Side-chain changes in a minibinder against FliW

The target was the flagellar assembly factor FliW from an unclassified Paenibacillus.

Target sequence: MLIETTRFGQLEFRDHEVYTFPHGIPGFENYKSYTLIDVEDSPFYYLQSIEEGSLAFVAVDPFSFYPDYEFNLPEQTEQELAISVIEDVRVLNIVSIQGSLEKATINLVAPVILNAAARKGVQIILEGTGYTTRHGLQAPVTTAGTEGEA

Starting binder sequence: RRRRFRFYSFINDRGRQLRISRPFTYADWRRLLARAYRFLLRREEEGGVDEDEEELLRALRRILRSPSENTAEFRELYQQFAFAFLRRLLDRRQ

Folding the sequences together gives this model.
Amino acid sequence: MLIETTRFGQLEFRDHEVYTFPHGIPGFENYKSYTLIDVEDSPFYYLQSIEEGSLAFVAVDPFSFYPDYEFNLPEQTEQELAISVIEDVRVLNIVSIQGSLEKATINLVAPVILNAAARKGVQIILEGTGYTTRHGLQAPVTTAGTEGEA
Amino acid sequence: RRRRFRFYSFINDRGRQLRISRPFTYADWRRLLARAYRFLLRREEEGGVDEDEEELLRALRRILRSPSENTAEFRELYQQFAFAFLRRLLDRRQ
Repeated sequence: MLIETTRFGQLEFRDHEVYTFPHGIPGFENYKSYTLIDVEDSPFYYLQSIEEGSLAFVAVDPFSFYPDYEFNLPEQTEQELAISVIEDVRVLNIVSIQGSLEKATINLVAPVILNAAARKGVQIILEGTGYTTRHGLQAPVTTAGTEGEA
Repeated sequence: RRRRFRFYSFINDRGRQLRISRPFTYADWRRLLARAYRFLLRREEEGGVDEDEEELLRALRRILRSPSENTAEFRELYQQFAFAFLRRLLDRRQ
């Protein structure tokens, strides 16, 4: 399958590489089909709309930047994504850049949850966690770096 | 691919809970750093690296050849790599 994209020009991908977002992504509810682009060896993914070539989200594996990141997965999300084997679950968090690189942020309160087997996805909003939409991309590694340990 | 997530469930006074976390091992961090190293080597071959990336290459070489288990340093280097990658992505004079 071939589409035209702003970032990649002509993008070729296989049908089984498409994720369906039954509700779209907040703010982009009318776009429900995305392919996940893994830029080889880079820290980032692109969640690229196949319906709108100019629409893509930059995303990361949040655990590489915030190793203490954790949350309860709502049962409704498990059911909606048809999750039956936990090993099929993937977690990605959208990166936003607002002016300068020092202000690049990871949206930890709203992870994107994927089922790689069912090819479904959803962006959820976590409750009761204290996470926000703007956590720095360069998280503080340590607050008491006496021997370089946290 | 990226299937190193840990998920566990437990039962408490509110019923079944499914908690998602991903504790990174020493080996996990070394794999991420090896990927960053390969990326920067390719960039060096294709068009060169800037001063920050060159320093990062030197740090990655040193740490990947060493038996170090300082995961805080691994995380910091990976974050520096991610930041350098984003800088290039956004600095588009194309």

Every structure, and every gain, loss or tie reported here, was a computational estimate rather than a measurement.

The first design had glutamine in place of Arg75, in the binder's third helix, and was computed to be neutral. Both side chains hydrogen-bonded to the backbone of target Phe65 and rested against target Pro67, so the charge seemed dispensable. The starting binder remained the parent sequence.

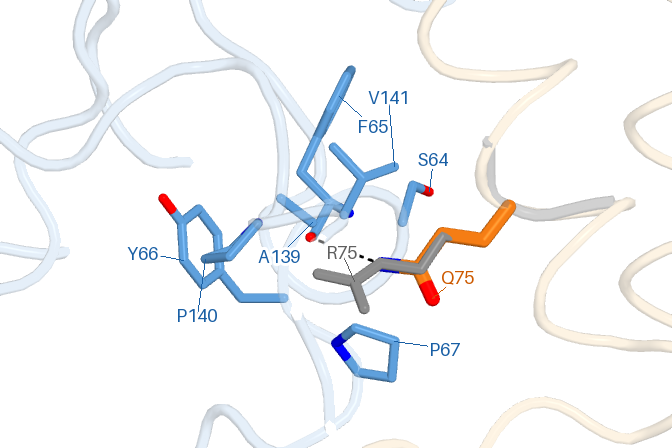
Glutamine (orange) in place of Arg75 (gray), near target Phe65 and Pro67 (blue). Throughout, dashed lines are the polar contacts of just the one model drawn; the text goes by what most predictions agree on, which may be fewer bonds.

Glycine in place of Arg4, serines in place of Arg16 and Gln17, and leucine in place of Phe83 gave an expected stronger binder. In the third helix, leucine kept phenylalanine's contacts with target Leu101, Leu137 and Gln138, suggesting that this greasy patch needed no aromatic ring. Loop position 16 gave up a salt bridge to target Glu78, and the binder shifted. No single change could be credited, and all were carried into the new parent sequence.

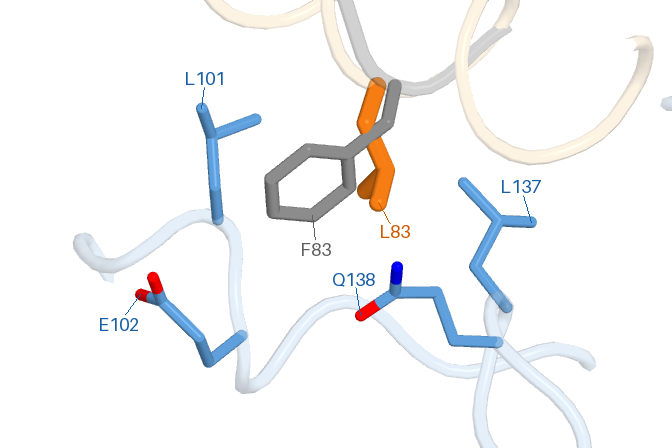
Leucine in place of Phe83, with target Leu101, Leu137 and Gln138.

The next design took glutamine in place of Arg1, glycine in place of Phe10, methionine in place of Arg35 and tyrosine in place of Arg42. It was expected to be a weaker binder. Both first-helix arginines had formed salt bridges with target Asp41, which neutral replacements could not supply. That loss may have mattered, though the binder also moved.

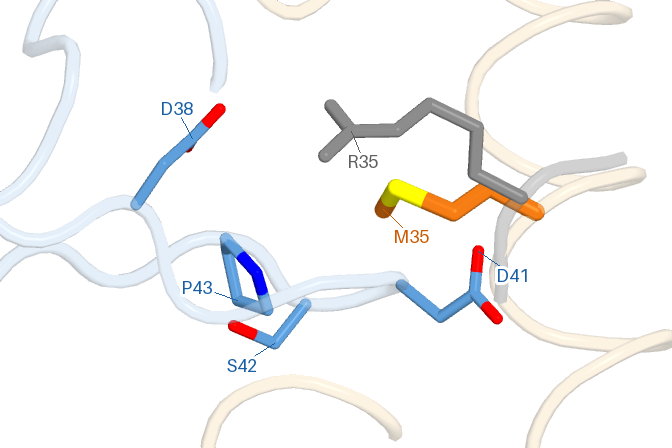
Methionine in place of Arg35, with target Asp41 and Ser42.

Asparagine in place of Arg2, tyrosine in place of Arg14, phenylalanine in place of Leu18 and histidine in place of Arg22 were together computed to be unfavorable. In the binder's loop, Phe18 reached further, to target Ile83 and Ile86, but His22 lacked arginine's salt bridge to target Asp61. The added hydrophobic contact apparently did not compensate.

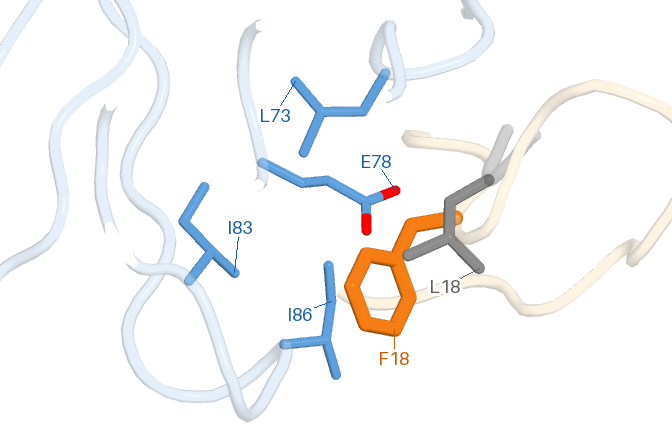
Phenylalanine in place of Leu18, with target Leu73, Glu78, Ile83 and Ile86.

With only serine in place of Arg22, the design was expected to be a much weaker binder. Serine still touched target Phe63, but the bridge to target Asp61 vanished and the binder shifted. In this parent sequence, the charge pair probably helped hold the loop in position.

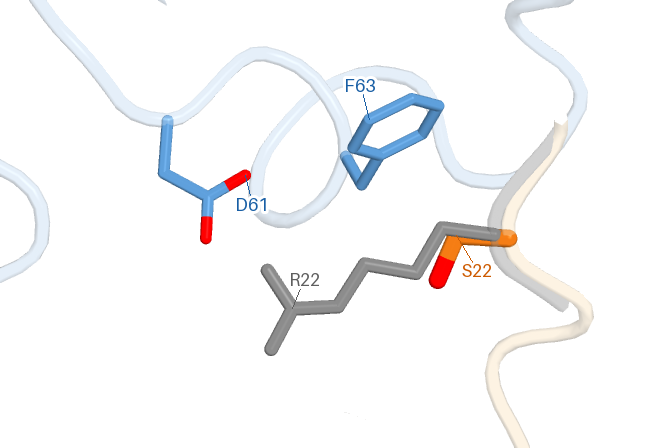
Serine in place of Arg22, with target Asp61 and Phe63.

Arginine in place of Ser21, serine in place of Arg22, glutamate in place of Arg65 and arginine in place of Gln79 were computed to be favorable as a set. The bridge to target Asp61 was again lost, but Arg21 lay against the target's acidic Glu70, and third-helix Arg79 hydrogen-bonded to the backbone of target Leu137. The binder resettled, pairing its Arg75 with target Asp68. These gains perhaps offset a change that had been costly alone, and this design became the parent sequence.

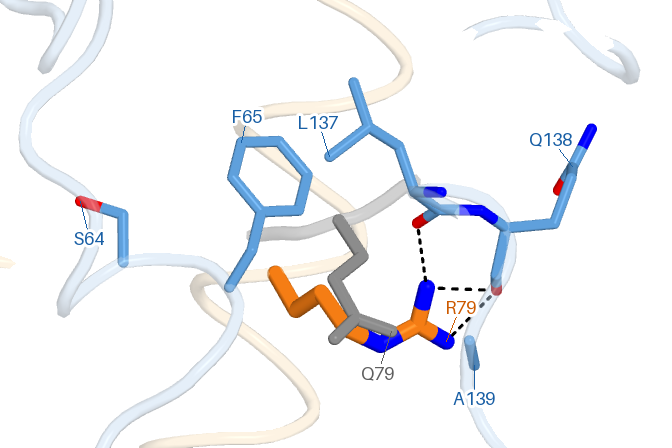
Arginine in place of Gln79, with target Phe65, Leu137 and Gln138.

Leucine in place of Phe7, valine in place of Ser22, histidine in place of Phe85 and glutamate in place of Leu86 made for an expected much weaker binder. No reliable binding arrangement emerged, so the new contacts were unknown. Binder Leu86 had sat against target Phe44 and Leu101, a hydrophobic setting where a charge would plausibly be costly.

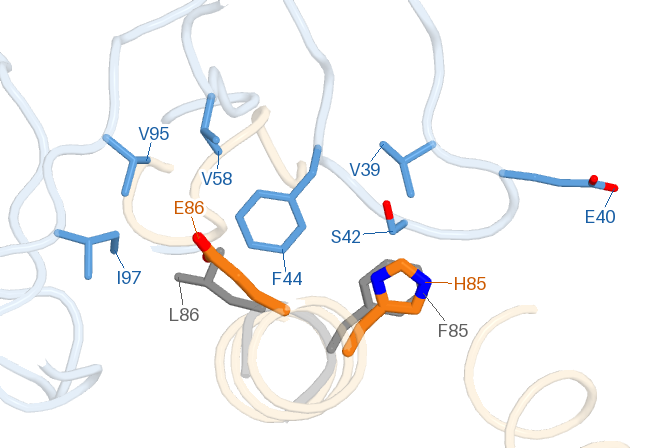
Glutamate in place of Leu86 and histidine in place of Phe85, overlaid on the parent's pose near target Val39, Ser42 and Phe44.

Glutamine in place of Arg75 was then tried on the current parent sequence, and was computed to be favorable. Glutamine stayed against target Pro67 but lost the salt bridge to target Asp68, so the contacts did not explain the gain. A previously neutral change had helped in a new background, and it joined the parent sequence.

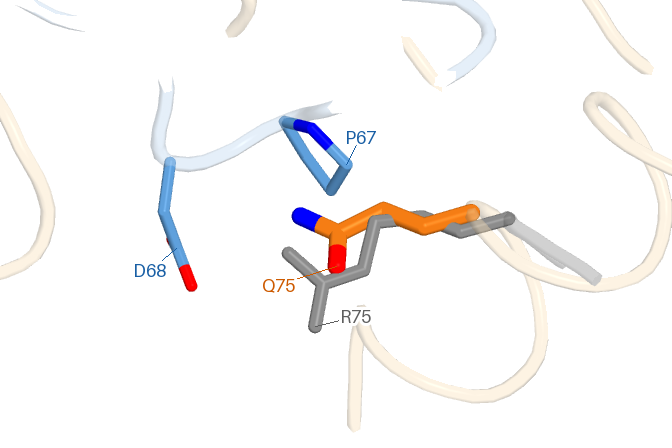
Glutamine in place of Arg75, with target Pro67 and Asp68.

Another design combined tyrosine in place of Phe7, methionines in place of Arg14 and Phe39, and glutamate in place of Arg93. It was computed to be strongly unfavorable. Glu93 turned a like-charge encounter with target Arg7 into a salt bridge. However, loop residue Tyr7 only grazed target Ile86, and first-helix Met39 left target Asp41, so lost packing may have outweighed the better charge match.

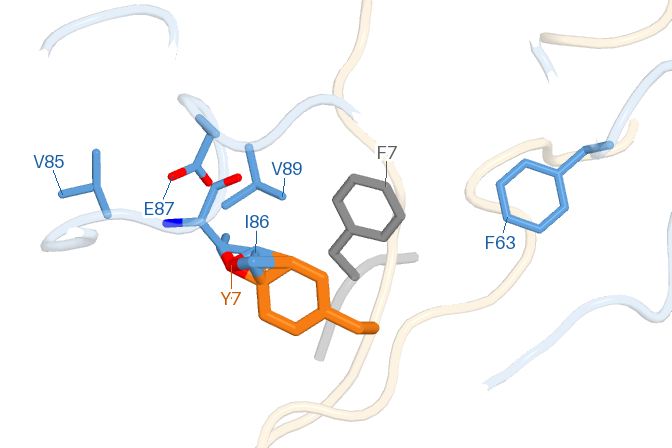
Tyrosine in place of Phe7, with target Ile86 and Val89.

Valines in place of Ser16 and Leu18, alanine in place of Ser22 and isoleucine in place of Leu86 yielded an expected much weaker binder. Val18 kept the backbone hydrogen bond to target Leu73 but seemed too short to pack against that residue or target Glu78. Ile86 retained leucine's partners, although the binder as a whole shifted.

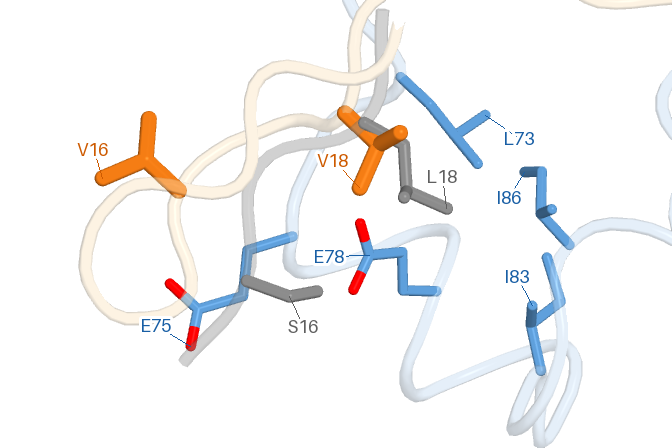
Valines in place of Leu18 and Ser16, with target Leu73, Glu75 and Glu78.

Serine in place of Ala82, in the third helix, was expected to leave binding about the same. It stayed against target Pro43 and Phe65 while losing touch with target Phe44. A small polar group appeared tolerable, but the parent sequence was kept.

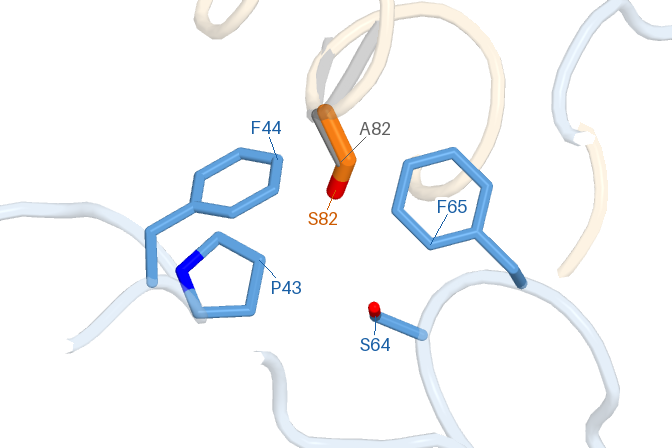
Serine in place of Ala82, with target Pro43, Phe44 and Phe65.

For valine in place of Ile20, the computed effect was neutral. The shorter loop residue no longer reached target Leu73 but preserved the packing and backbone hydrogen bond with target Phe71, which perhaps mattered more. It was not retained.

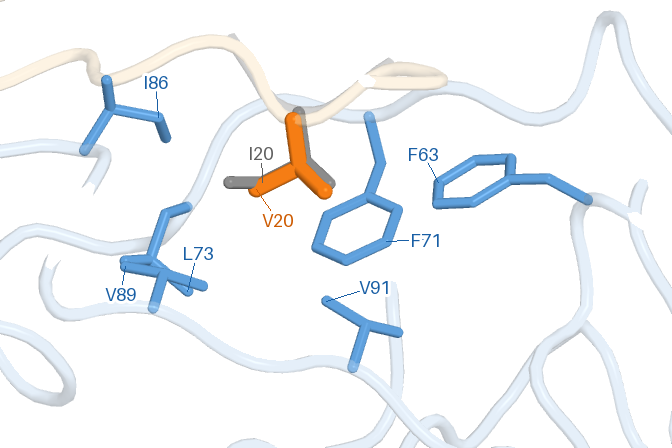
Valine in place of Ile20, with target Phe71 and Leu73.

Leucine in place of Ser16, lysine in place of Leu18, glutamine in place of Glu55 and alanine in place of Arg79 were jointly computed to be unfavorable. Lys18 gained a salt bridge to target Glu78 but stopped packing against target Leu73. Ala79 could not make arginine's hydrogen bond to target Leu137, and the binder moved. Either loss could have contributed.

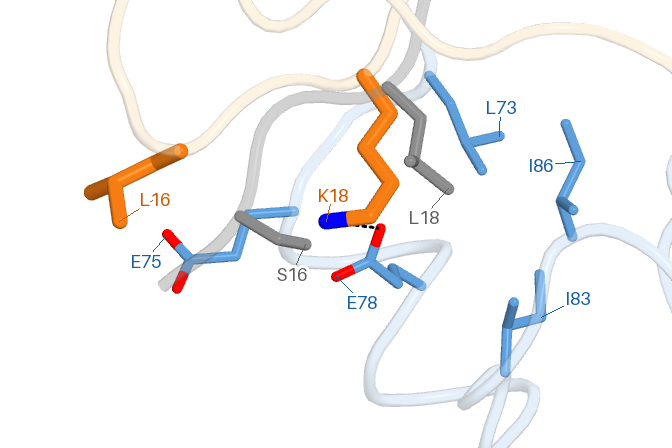
Lysine in place of Leu18 and leucine in place of Ser16, with target Leu73, Glu75 and Glu78.

A design with arginine in place of Ile11, methionine in place of Phe39, valine in place of Glu55 and histidine in place of Phe85 was expected to be a much weaker binder. Third-helix His85 hydrogen-bonded to the backbone of target Glu40 but let go of target Val39 and Phe44. Met39 still touched target Asp41. Positions 11 and 55 made no lasting target contact, though effects on the binder's fold could not be excluded.

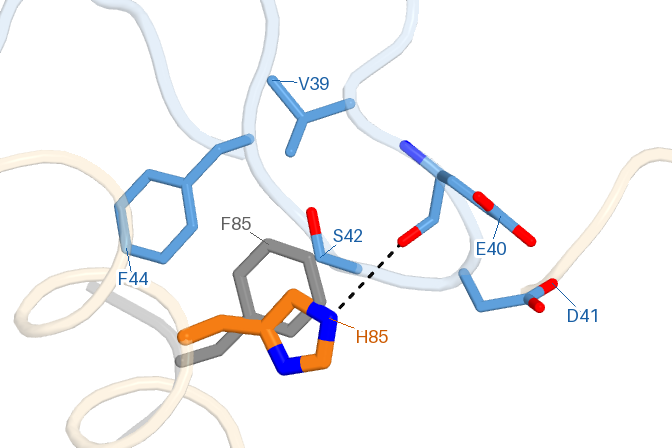
Histidine in place of Phe85, with target Val39, Glu40, Ser42 and Phe44.

Proline in place of Ser16, arginines in place of Glu55 and Phe85, and methionine in place of Arg93 were computed to be roughly neutral, leaving the parent sequence unchanged. Like histidine, Arg85 bonded to the backbone of target Glu40, but it also stayed against target Phe44. Its long hydrocarbon stem may have stood in for the ring, although the accompanying changes clouded the comparison.

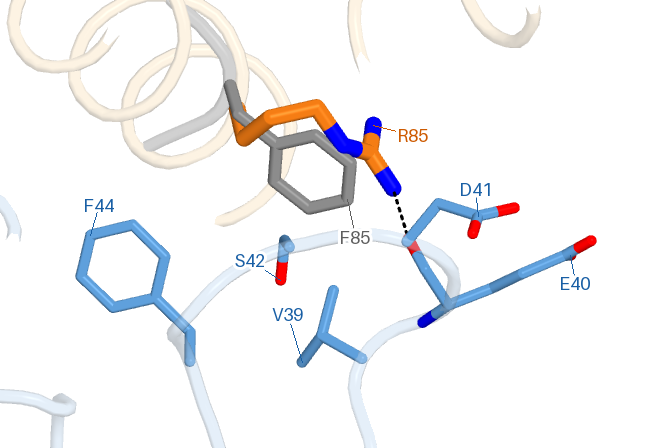
Arginine in place of Phe85, with target Glu40, Ser42 and Phe44.

Phenylalanines in place of Leu18 and Trp29, lysine in place of Arg19 and tryptophan in place of Phe24 were computed to be strongly unfavorable. Phe18 again touched more of the target. Lys19 kept the salt bridge to target Glu70 but lost the contact with target Phe71 and the hydrogen bond to target Asn72, while Trp24 lost target Phe63. Arginine's branched tip may have served this loop better than charge alone.

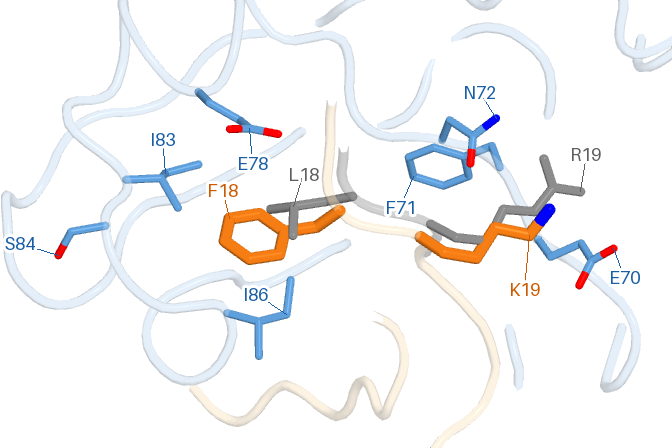
Phenylalanine in place of Leu18 and lysine in place of Arg19, with target Glu70, Asn72, Glu78 and Ile86.

The best design overall was the eighth, which was expected to be a much stronger binder than the start and had a confidently predicted interface. It carried Gly4, Ser16, Ser17, Arg21, Ser22, Glu65, Gln75, Arg79 and Leu83.

Final binder sequence: RRRGFRFYSFINDRGSSLRIRSPFTYADWRRLLARAYRFLLRREEEGGVDEDEEELLRALRRILESPSENTAEFQELYRQFALAFLRRLLDRRQ

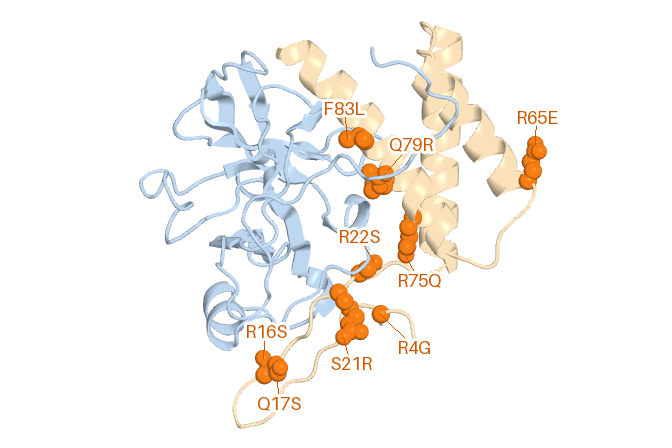
The final complex, with the target pale blue, the binder pale orange and the changed side chains as orange spheres.

The predictions favored a binder that gripped FliW with a loop and its third helix. In the loop, Leu18 and isoleucine or valine at position 20 made backbone hydrogen bonds to target Leu73 and Phe71, Arg19 and Arg21 paired with target Glu70, and Phe7 and Phe24 covered target Ile86 and Phe63, respectively. Along the helix, the favored residues were glutamine at 75, arginine at 79, a small side chain at 82, phenylalanine or possibly arginine at 85, and leucines at 83, 86 and 90 against the hydrophobic surface around target Leu101. Phe39 and Arg42 of the first helix met target Asp41.

The predictions argued against removing binder Arg22 on its own while it paired with target Asp61. Designs that replaced binder Phe7, Leu18, Phe39 or Leu86, or put histidine at 85, also fared worse, though always with other changes present. On this surface, the models favored preserving the existing packing over trading it for an extra salt bridge.